The target was a PTS EIIB type-4 domain-containing protein from Bacillota, or possibly a single domain of it.

Target sequence: MGIIVCRVDDRLIHGQVATSWIRGNNIEVVVVVDDRIAKDATQLSILKVAAPAEVKVYAQSVEKFTEKYKMGILDKYRTMLVFENVYAPLALVENGIPIKTLNLGGMRFKDGRKQITKALSVSEEEERAIHKLHELGVDLEHRQVMADNKVDVMTLL

Starting binder, a 64-residue minibinder: DEDDEREDFLDVLFDIFDFLMDMRRGRKVNRRAAERLRRRAKALAKRGDEEFAKILAKMFKKFQ

A model of the two together, with the target as the first chain:
């Protein structure tokens, strides 16, 4: 079983994520992979409330997730990875974690980012990370919910 | 119960990994938390789940 969904969303877990991606893929475990969030017990508590009650939620650093994945801890669980940014998934791929498709679901506009779609804005640094992910063989798609038509991110850059 | 079993395995394996990593790195160990974890792990091991035992053995080998 293992990793079923990988999504970048700067709101992490919210109503559309819970309904579309988590329930739509029968996700049992959500892991937020982020070095800062992994140390934030308050944020983890918020994430657990936002997720469906039947779903287990963890927050892990890139290092600990990599090691735990390689131990086979998640092999029997349908797992969704959630990221606040494109840097954590790039680091996981560089560590040998098999991310086949990365959904860029929501990256809101802020200073230093160029708006690409209503829900997707990227900086030059983020664009370089996206290109690196693509070079490493990751399919990058953009859509907010599963029912939307997916767009190849590389066609938008 | 049975639904708790799957959740307990995952929680315990995550906690054991973190405990072993903290020990390897010389970090302070909460003795009461360690004892609670040991009891949880023992109870789960009694159920004879082969995957749990395999992963646990792999962890102890890594942190030797």
């Amino acid at each position: 079983m293992g990793i079923i969904v990988c999504r970048v969303d700067d709101r992490l877990i919210h109503g559309q994520v819970a309904t579309s991606w988590i329930r739509g893929n029968n996700i049992e475990v959500v892991v937020v992979v982020d070095d800062r969030i992994a140390k934030d017990a308050t944020q983890l508590s918020i994430l657990k409330v936002a997720a469906p009650a039947e779903v287990k939620v963890y927050a892990q650093s890139v290092e600990k997730f990599t090691e735990k994945y390689k131990m086979g801890i998640l092999d029997k669980y349908r797992t969704m990875l959630v990221f606040e940014n494109v840097y954590a998934p790039l680091a996981l791929v560089e560590n040998g974690i098999p991310i086949k498709t990365l959904n860029l679901g929501g990256m809101r506009f802020k200073d230093g980012r160029k708006q690409i779609t209503k829900a997707l804005s990227v900086s030059e640094e983020e664009e370089r990370a996206i290109h690196k992910l693509h070079e490493l063989g990751v399919d990058l798609e953009h859509r907010q919910v599963m029912a939307d038509n997916k767009v190849d991110v590389m066609t938008l850059l | 119960d049975e639904d708790d079993e799957r959740e307990d395995f995952l929680d315990v394996l995550f906690d054991i990994f973190d405990f072993l990593m903290d020990m390897r790195r010389g970090r302070k160990v909460n003795r009461r938390a360690a004892e609670r974890l040991r009891r949880r792990a023992k109870a789960l091991a009694k159920r004879g789940d082969e995957e749990f035992a395999k992963i646990l053995a792999k962890m102890f080998k890594k942190f030797q």

The site on the target combined a helical stretch (Glu63, Lys64, Glu67, Lys68, Met71, Ile73, Leu74) with strand residues (Val29, Val31, Lys56, Tyr58, Gln60) and nearby loops (Glu28, Glu54, Gly72, Lys76, Tyr77). The binder met it with its first and third helices. All structures and binding effects were computed, and none was measured. Mutations refer to the binder, and the starting sequence served as the initial working design.

Design 1 combined p.Leu13Phe, p.Phe14Met and p.Met59Ile, which were expected to weaken binding. In the first helix, Phe13 still touched target Ile73, but Met14 lost the old ring's packing against target Ile73 and Leu74. In the third, Ile59 no longer reached target Met71. Thinner hydrophobic coverage was a plausible cause.

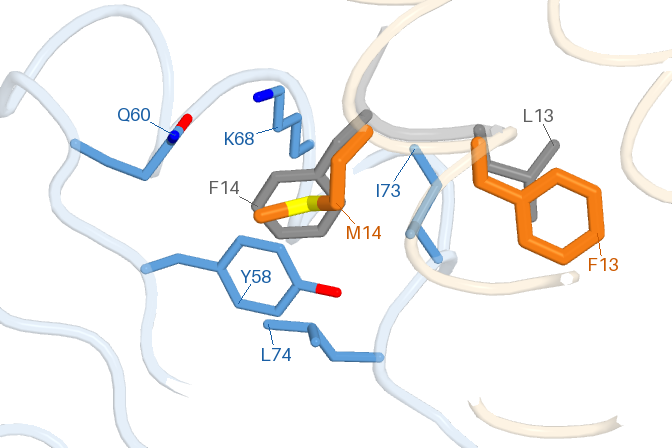
Mutations p.Phe14Met and p.Leu13Phe (old side chains gray, new orange) with target Tyr58, Gln60, Lys68, Ile73 and Leu74 (blue). The close-ups each come from a single predicted structure, whose polar contacts are dashed; only those that persist from model to model count as bonds in the text.

With p.Asp11Gln, p.Phe17Glu and p.Ile55Asn, design 2 had a predicted affinity far below that of the working design. Neutral Gln11 gave up a salt bridge to target Lys56 and a hydrogen bond to Tyr58. Glu17 paired with target Lys68 but put negative charge beside Glu67, and polar Asn55 only grazed target Gly72 and Ile73, where isoleucine had packed.

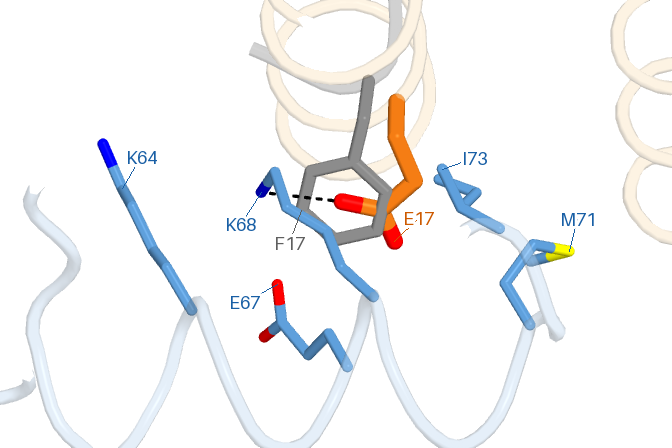
Mutation p.Phe17Glu with target Lys64, Glu67, Lys68, Met71 and Ile73.

Design 3 carried p.Phe14Met, p.Phe17His and p.Arg24Lys and was predicted to be a poorer binder than the working design. Met14 again fell short of target Ile73 and Leu74, a possible source of the loss. His17 hydrogen-bonded to target Lys68 but left Met71, while position 24 made no lasting contact with either side chain.

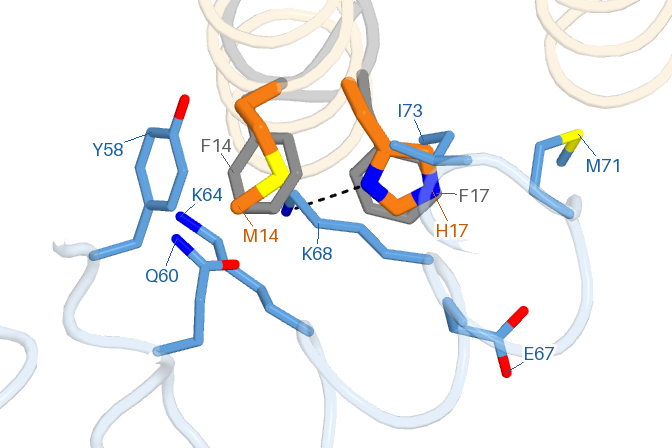
Mutations p.Phe14Met and p.Phe17His with target Tyr58, Gln60, Glu67, Lys68, Met71 and Ile73.

Grafting p.Leu10Gln, p.Met21Phe and p.Lys58Arg onto the working design gave design 4 and greatly loosened its modelled grip. Leu10 had sat among target Val29, Tyr58, Ile73, Leu74 and Tyr77. Glutamine lost the valine and leucine and placed an amide in nonpolar surroundings, probably at a cost in desolvation. Phe21 extended to target Glu63, and Arg58 stayed against target Met71.

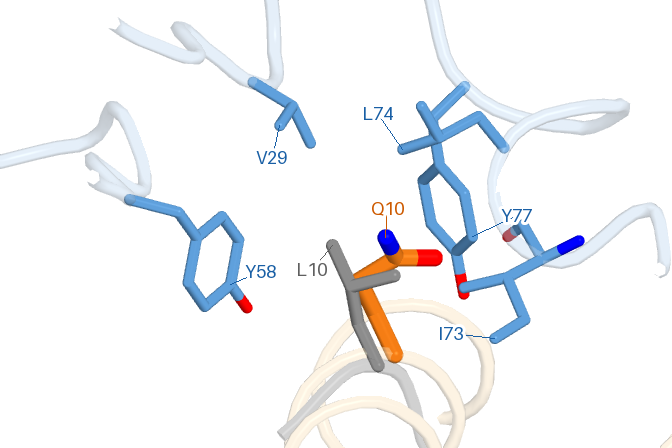
Mutation p.Leu10Gln with target Val29, Tyr58, Ile73, Leu74 and Tyr77.

Once p.Glu7Gln, p.Leu13Ala and p.Phe17Gln were introduced in design 5, predicted binding became much weaker. No reliable pose emerged, so new contacts could not be read. The mutations removed an acid next to target Lys56, a leucine on target Ile73 and a ring spanning target Glu67, Lys68 and Met71, which suggested too great a loss of packing surface.

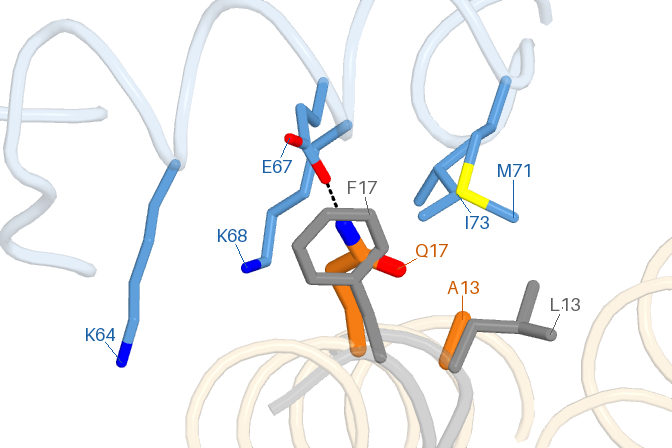
Mutations p.Phe17Gln and p.Leu13Ala with target Lys64, Glu67, Lys68, Met71 and Ile73.

As a result of p.Leu10Glu, p.Phe17Ile and p.Lys62Glu in design 6, computed affinity decreased sharply. The placement was again uncertain. In the earlier pose, Glu10 would have buried a charge in the hydrophobic patch, and Glu62 would have turned a salt bridge with target Glu67 into repulsion. Ile17 also offered less surface than phenylalanine.

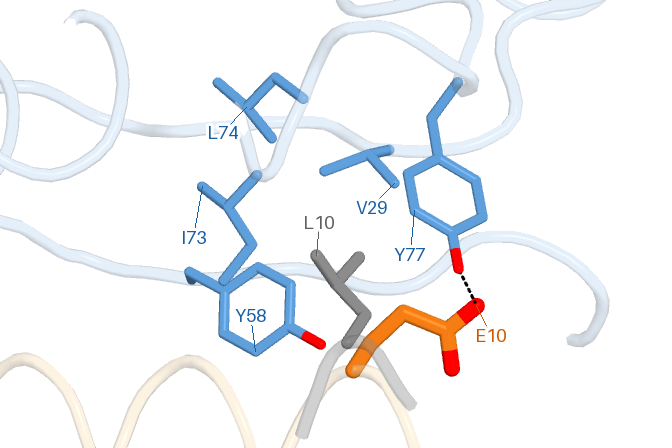
Mutation p.Leu10Glu with target Val29, Tyr58, Ile73, Leu74 and Tyr77.

Design 7 brought together p.Glu7Arg, p.Phe17His and p.Met21Phe, which were expected to improve binding. His17 kept the old ring's packing, added target Lys64 and hydrogen-bonded to Glu67 and Lys68. Phe21 lay across target Glu63, Lys64 and Glu67, where methionine had reached only the lysine. Arg7 still packed against target Lys56, and binder Asp22 gained a salt bridge to target Lys64.

The rings seemed to suit the long carbon stems of the target's charged side chains, with histidine also supplying polar partners. Both ring mutations had appeared in designs predicted to be weaker, so the accompanying changes evidently mattered. All three mutations entered the working design.

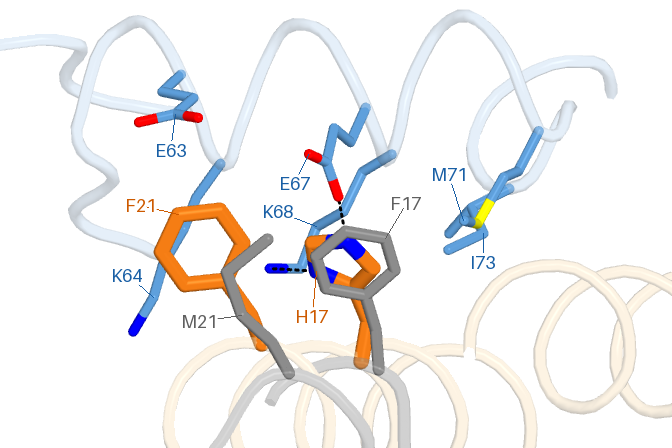
Mutations p.Phe17His and p.Met21Phe with target Glu63, Lys64, Glu67, Lys68 and Met71.

After p.Phe9Val, p.Met59Ile and p.Lys62His, the predicted affinity of design 8 stood above that of the working design. Lys62 had by then touched only target Met71, whereas His62 also packed on and hydrogen-bonded to Glu67. Ile59 retained target Met71 and Ile73, and Val9, like its predecessor, scarcely met target Tyr77. The histidine offered the clearest explanation, though it was not tested alone. This became the working design.

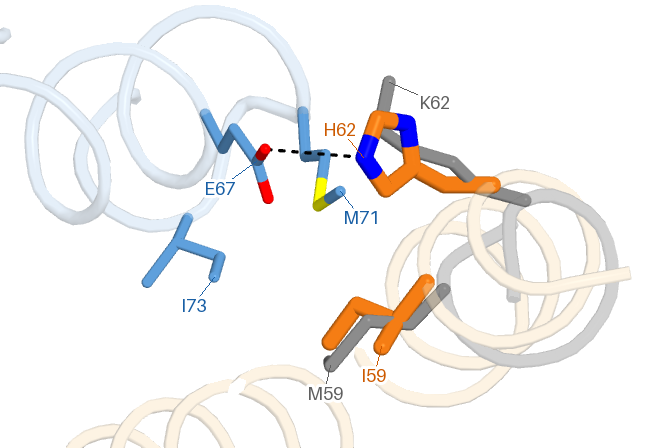
Mutations p.Lys62His and p.Met59Ile with target Glu67, Met71 and Ile73.

Against that working design, p.Arg7Lys, p.Ile59Leu and p.Phe63Asn were predicted to leave design 9 a poorer binder. Lys7 preserved a hydrogen bond that arginine now made to the backbone of target Glu54, but lost the packing there. Leu59 let go of target Ile73, and Asn63 made no steady contact. Binder His62 also parted from target Glu67, suggesting a less snug third helix.

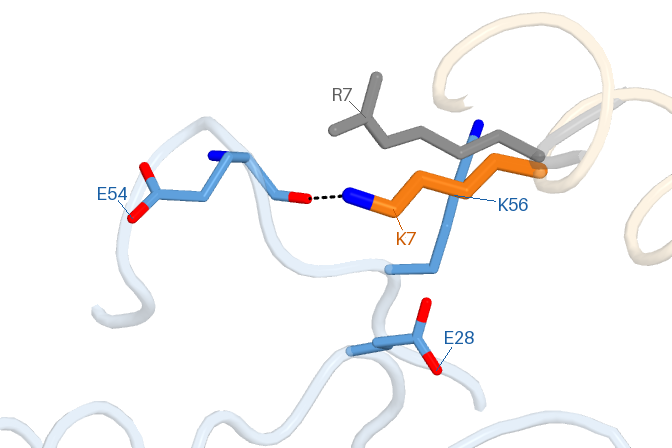
Mutation p.Arg7Lys with target Glu28, Glu54 and Lys56.

In design 10, grafting on p.Arg6Phe, p.Leu13Ala and p.Arg24Met loosened the predicted grip. Arg6 had formed a salt bridge with target Glu28, hydrogen-bonded to the Lys76 backbone and engaged Tyr77. Phenylalanine, with no side-chain donor or charge, kept none of this. Ala13 lost target Ile73, while the change at position 24 removed only a glancing contact.

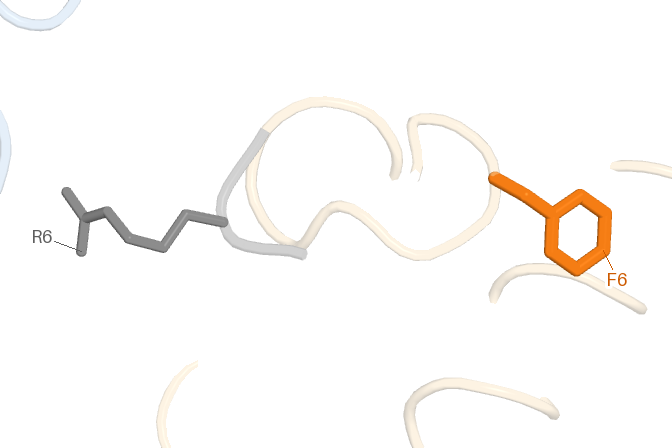
Mutation p.Arg6Phe, with the old binder laid onto the new pose and no target residue near enough to draw.

Once p.Leu10Ile, p.Glu51Asp and p.Ile55Met were introduced, design 11 was modelled as neither appreciably tighter nor weaker. Ile10 stayed hydrophobic, exchanging target Val29 and Tyr58 for Ile73 while keeping Tyr77. Asp51 formed a salt bridge with target Lys76, and the longer Met55 reached target Met71 as binder Ile59 lost it. Gains and losses may have cancelled, and the mutations were not retained.

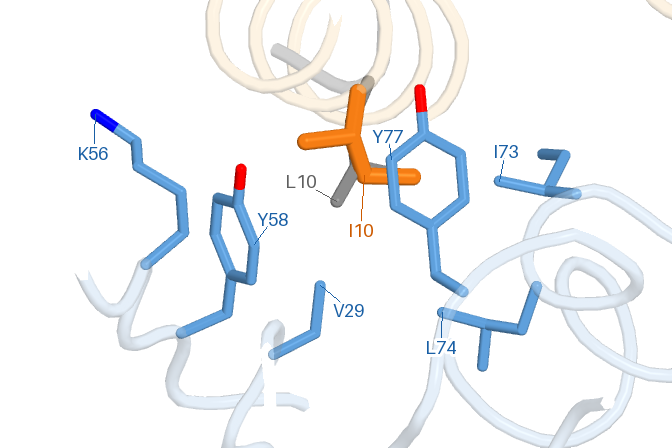
Mutation p.Leu10Ile with target Val29, Tyr58, Ile73, Leu74 and Tyr77.

With p.Ala53Lys, p.Ile55Met and p.Leu56Val in design 12, computed affinity roughly held. Positions 53 and 56 had no steady target contact before or after. Met55 again added target Met71 to its packing on Gly72 and Ile73, without evident benefit. The working design stayed as it was.

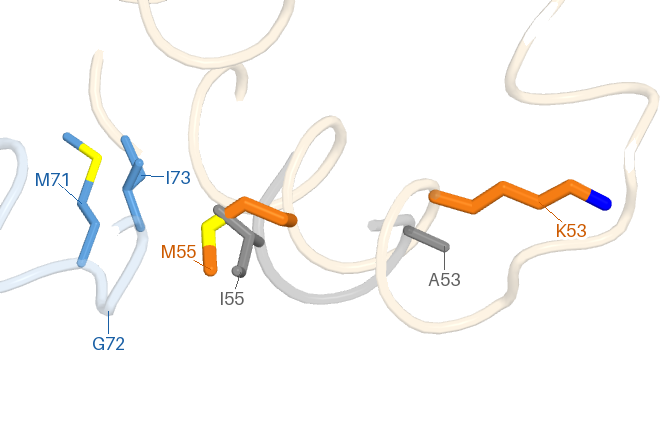
Mutations p.Ile55Met and p.Ala53Lys with target Met71, Gly72 and Ile73.

Design 13 contained p.Leu10Glu, p.Phe14Trp and p.Lys58Asp, which were expected to weaken binding greatly. The complex could not be placed with confidence. Charge at position 10 was again a suspect, but tryptophan might also have crowded the space between target Tyr58 and Lys68, and short Asp58 was unlikely to reproduce lysine's packing on target Met71.

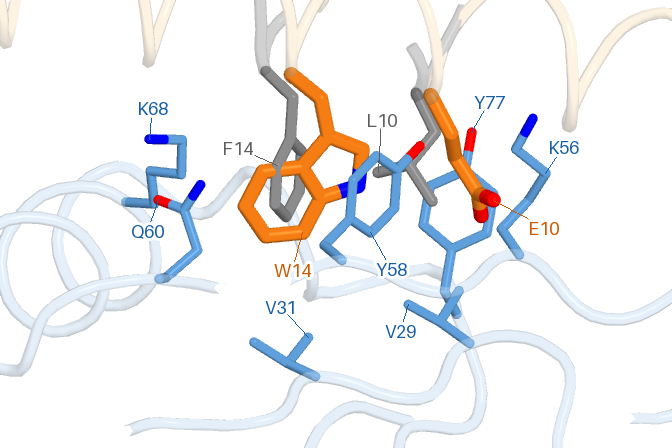
Mutations p.Phe14Trp and p.Leu10Glu, laid onto the earlier design's pose, with target Val29, Val31, Tyr58, Gln60, Lys68 and Tyr77.

Predicted affinity after p.Val9Ala, p.Asp11Asn and p.Phe21Ile, in design 14, stood far below that of the working design. Asn11 still hydrogen-bonded to target Tyr58 but could not form the salt bridge to Lys56. Ile21 touched only target Lys64, leaving Glu63 and Glu67, and Ala9 remained peripheral. Both neutral replacements of Asp11 had now accompanied large predicted losses, hinting that its charge mattered.

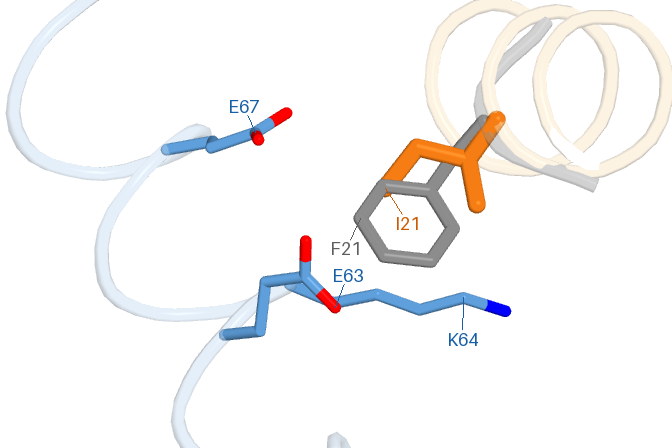
Mutation p.Phe21Ile with target Glu63, Lys64 and Glu67.

Design 15, with p.Leu10Glu, p.Arg25Phe and p.Phe63Leu, was predicted to be a far poorer binder than the working design. It yielded no trustworthy pose. Phe25 could not replace arginine's salt bridge to target Glu63, and Phe63 had been only marginally involved. Glu10 had now disrupted the modelled complex, or accompanied its disruption, with several different partners, consistent with a need for a nonpolar side chain.

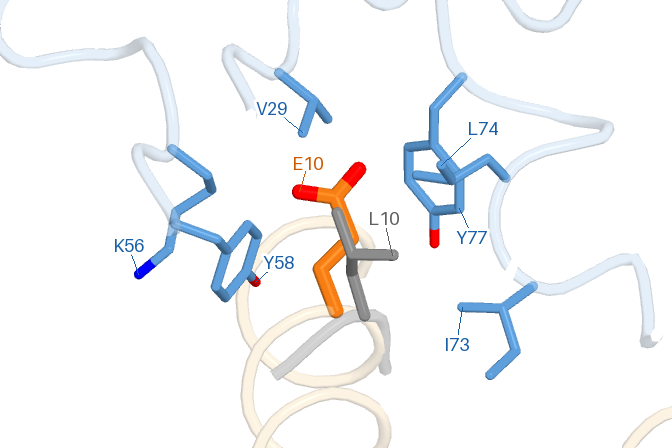
Mutation p.Leu10Glu, laid onto the earlier design's pose, with target Val29, Tyr58, Ile73, Leu74 and Tyr77.

Grafting p.Phe21Met, p.Arg25Thr and p.Glu51Lys onto the working design loosened the modelled grip of design 16. Met21 reached the same residues as the ring, but Thr25 lost target Glu63, and Lys51 brought positive charge close to target Lys76. Binder Asp18 also lost its salt bridge to target Lys64. Poorer charge matching seemed the likeliest explanation.

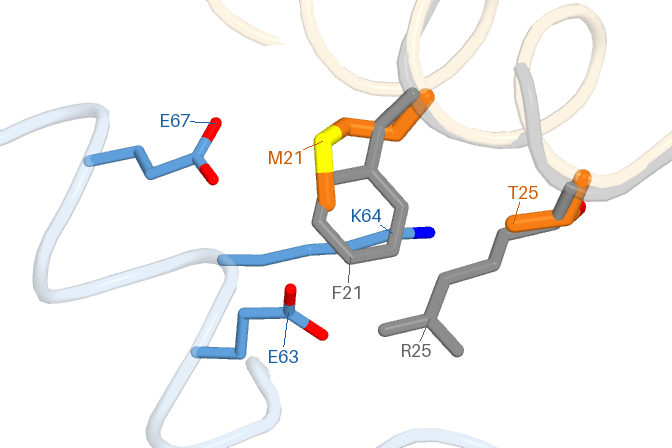
Mutations p.Phe21Met and p.Arg25Thr with target Glu63, Lys64 and Glu67.

Once p.Val9Leu, p.Leu13Val and p.Phe14Leu were introduced, design 17 became a weaker binder in the prediction. Leu9 remained at the margin and Val13 kept target Ile73. Leu14 held target Tyr58 and Lys68 but lost Gln60, Ile73 and Leu74, suggesting that hydrophobicity without the ring's breadth was insufficient.

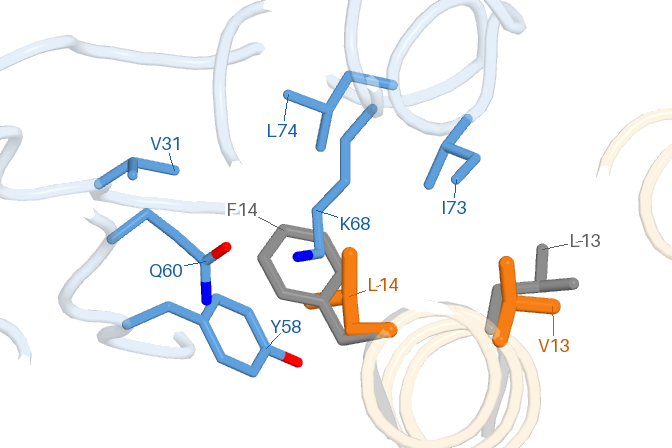
Mutations p.Phe14Leu and p.Leu13Val with target Tyr58, Gln60, Lys68, Ile73 and Leu74.

As a result of p.Leu13Asn, p.Phe14Met and p.Phe63Glu in design 18, predicted affinity decreased. Asn13 merely brushed target Ile73. Met14 reached that isoleucine this time but still missed target Leu74, and Glu63 of the binder sat near the like-charged Glu67 of the target. Any of these could have contributed.

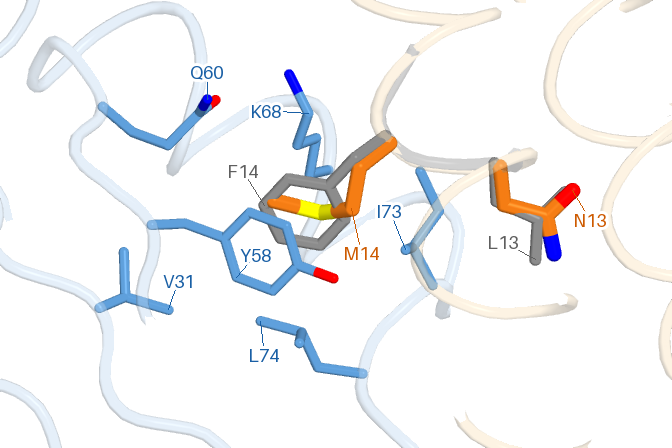
Mutations p.Phe14Met and p.Leu13Asn with target Tyr58, Gln60, Lys68, Ile73 and Leu74.

Design 19 combined p.Arg6His, p.Arg25Phe and p.Ile59Leu, which were expected to weaken binding. His6 preserved the contacts with target Lys76 and Tyr77, but a hydrogen bond replaced the salt bridge to Glu28. Phe25 lost target Glu63, and Leu59 again missed target Ile73. Reduced charge pairing at both ends of the first helix probably played a part.

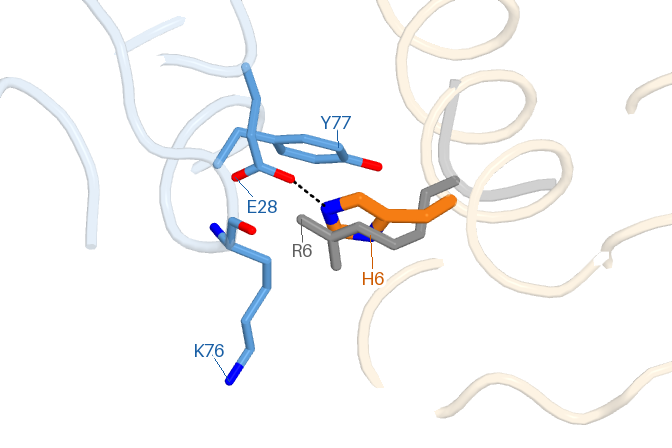
Mutation p.Arg6His with target Glu28, Lys76 and Tyr77.

Design 8 was the best overall, with a confidently modelled interface and far better predicted binding than the start. It carried p.Glu7Arg, p.Phe9Val, p.Phe17His, p.Met21Phe, p.Met59Ile and p.Lys62His.

Final sequence: DEDDERRDVLDVLFDIHDFLFDMRRGRKVNRRAAERLRRRAKALAKRGDEEFAKILAKIFKHFQ

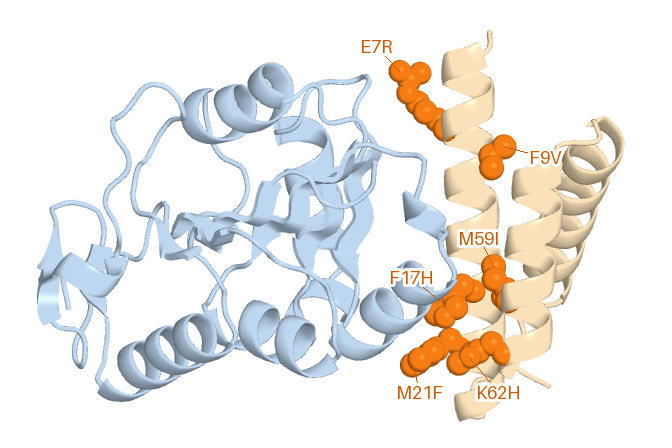
The whole final complex, with the target pale blue, the binder pale orange and side chains that differ from the start as orange spheres.

Since mutations were always grouped, preferences at single positions remained inferences. The predictions favored a hydrophobic core on the binder's first helix: leucine or perhaps isoleucine at 10 near target Tyr77, leucine at 13 on target Ile73, and phenylalanine at 14 spanning target Tyr58 to Leu74. The third helix extended this with isoleucine or methionine at 55 and isoleucine at 59, over target Met71 to Ile73. Beside the target's charged helix, they favored His17, Phe21 and His62, with both histidines hydrogen-bonding to target Glu67.

Around that core, the predictions favored matched charges: binder Arg6 with target Glu28, Asp11 with target Lys56, Asp18 and Asp22 with target Lys64, and Arg25 with target Glu63. Binder positions 9, 24, 53 and 56 offered little direct contact. They disfavored polar or charged residues at 10, smaller side chains at 13 and 14, loss of the flanking salt bridges, and like charges beside target Glu67 or Lys76.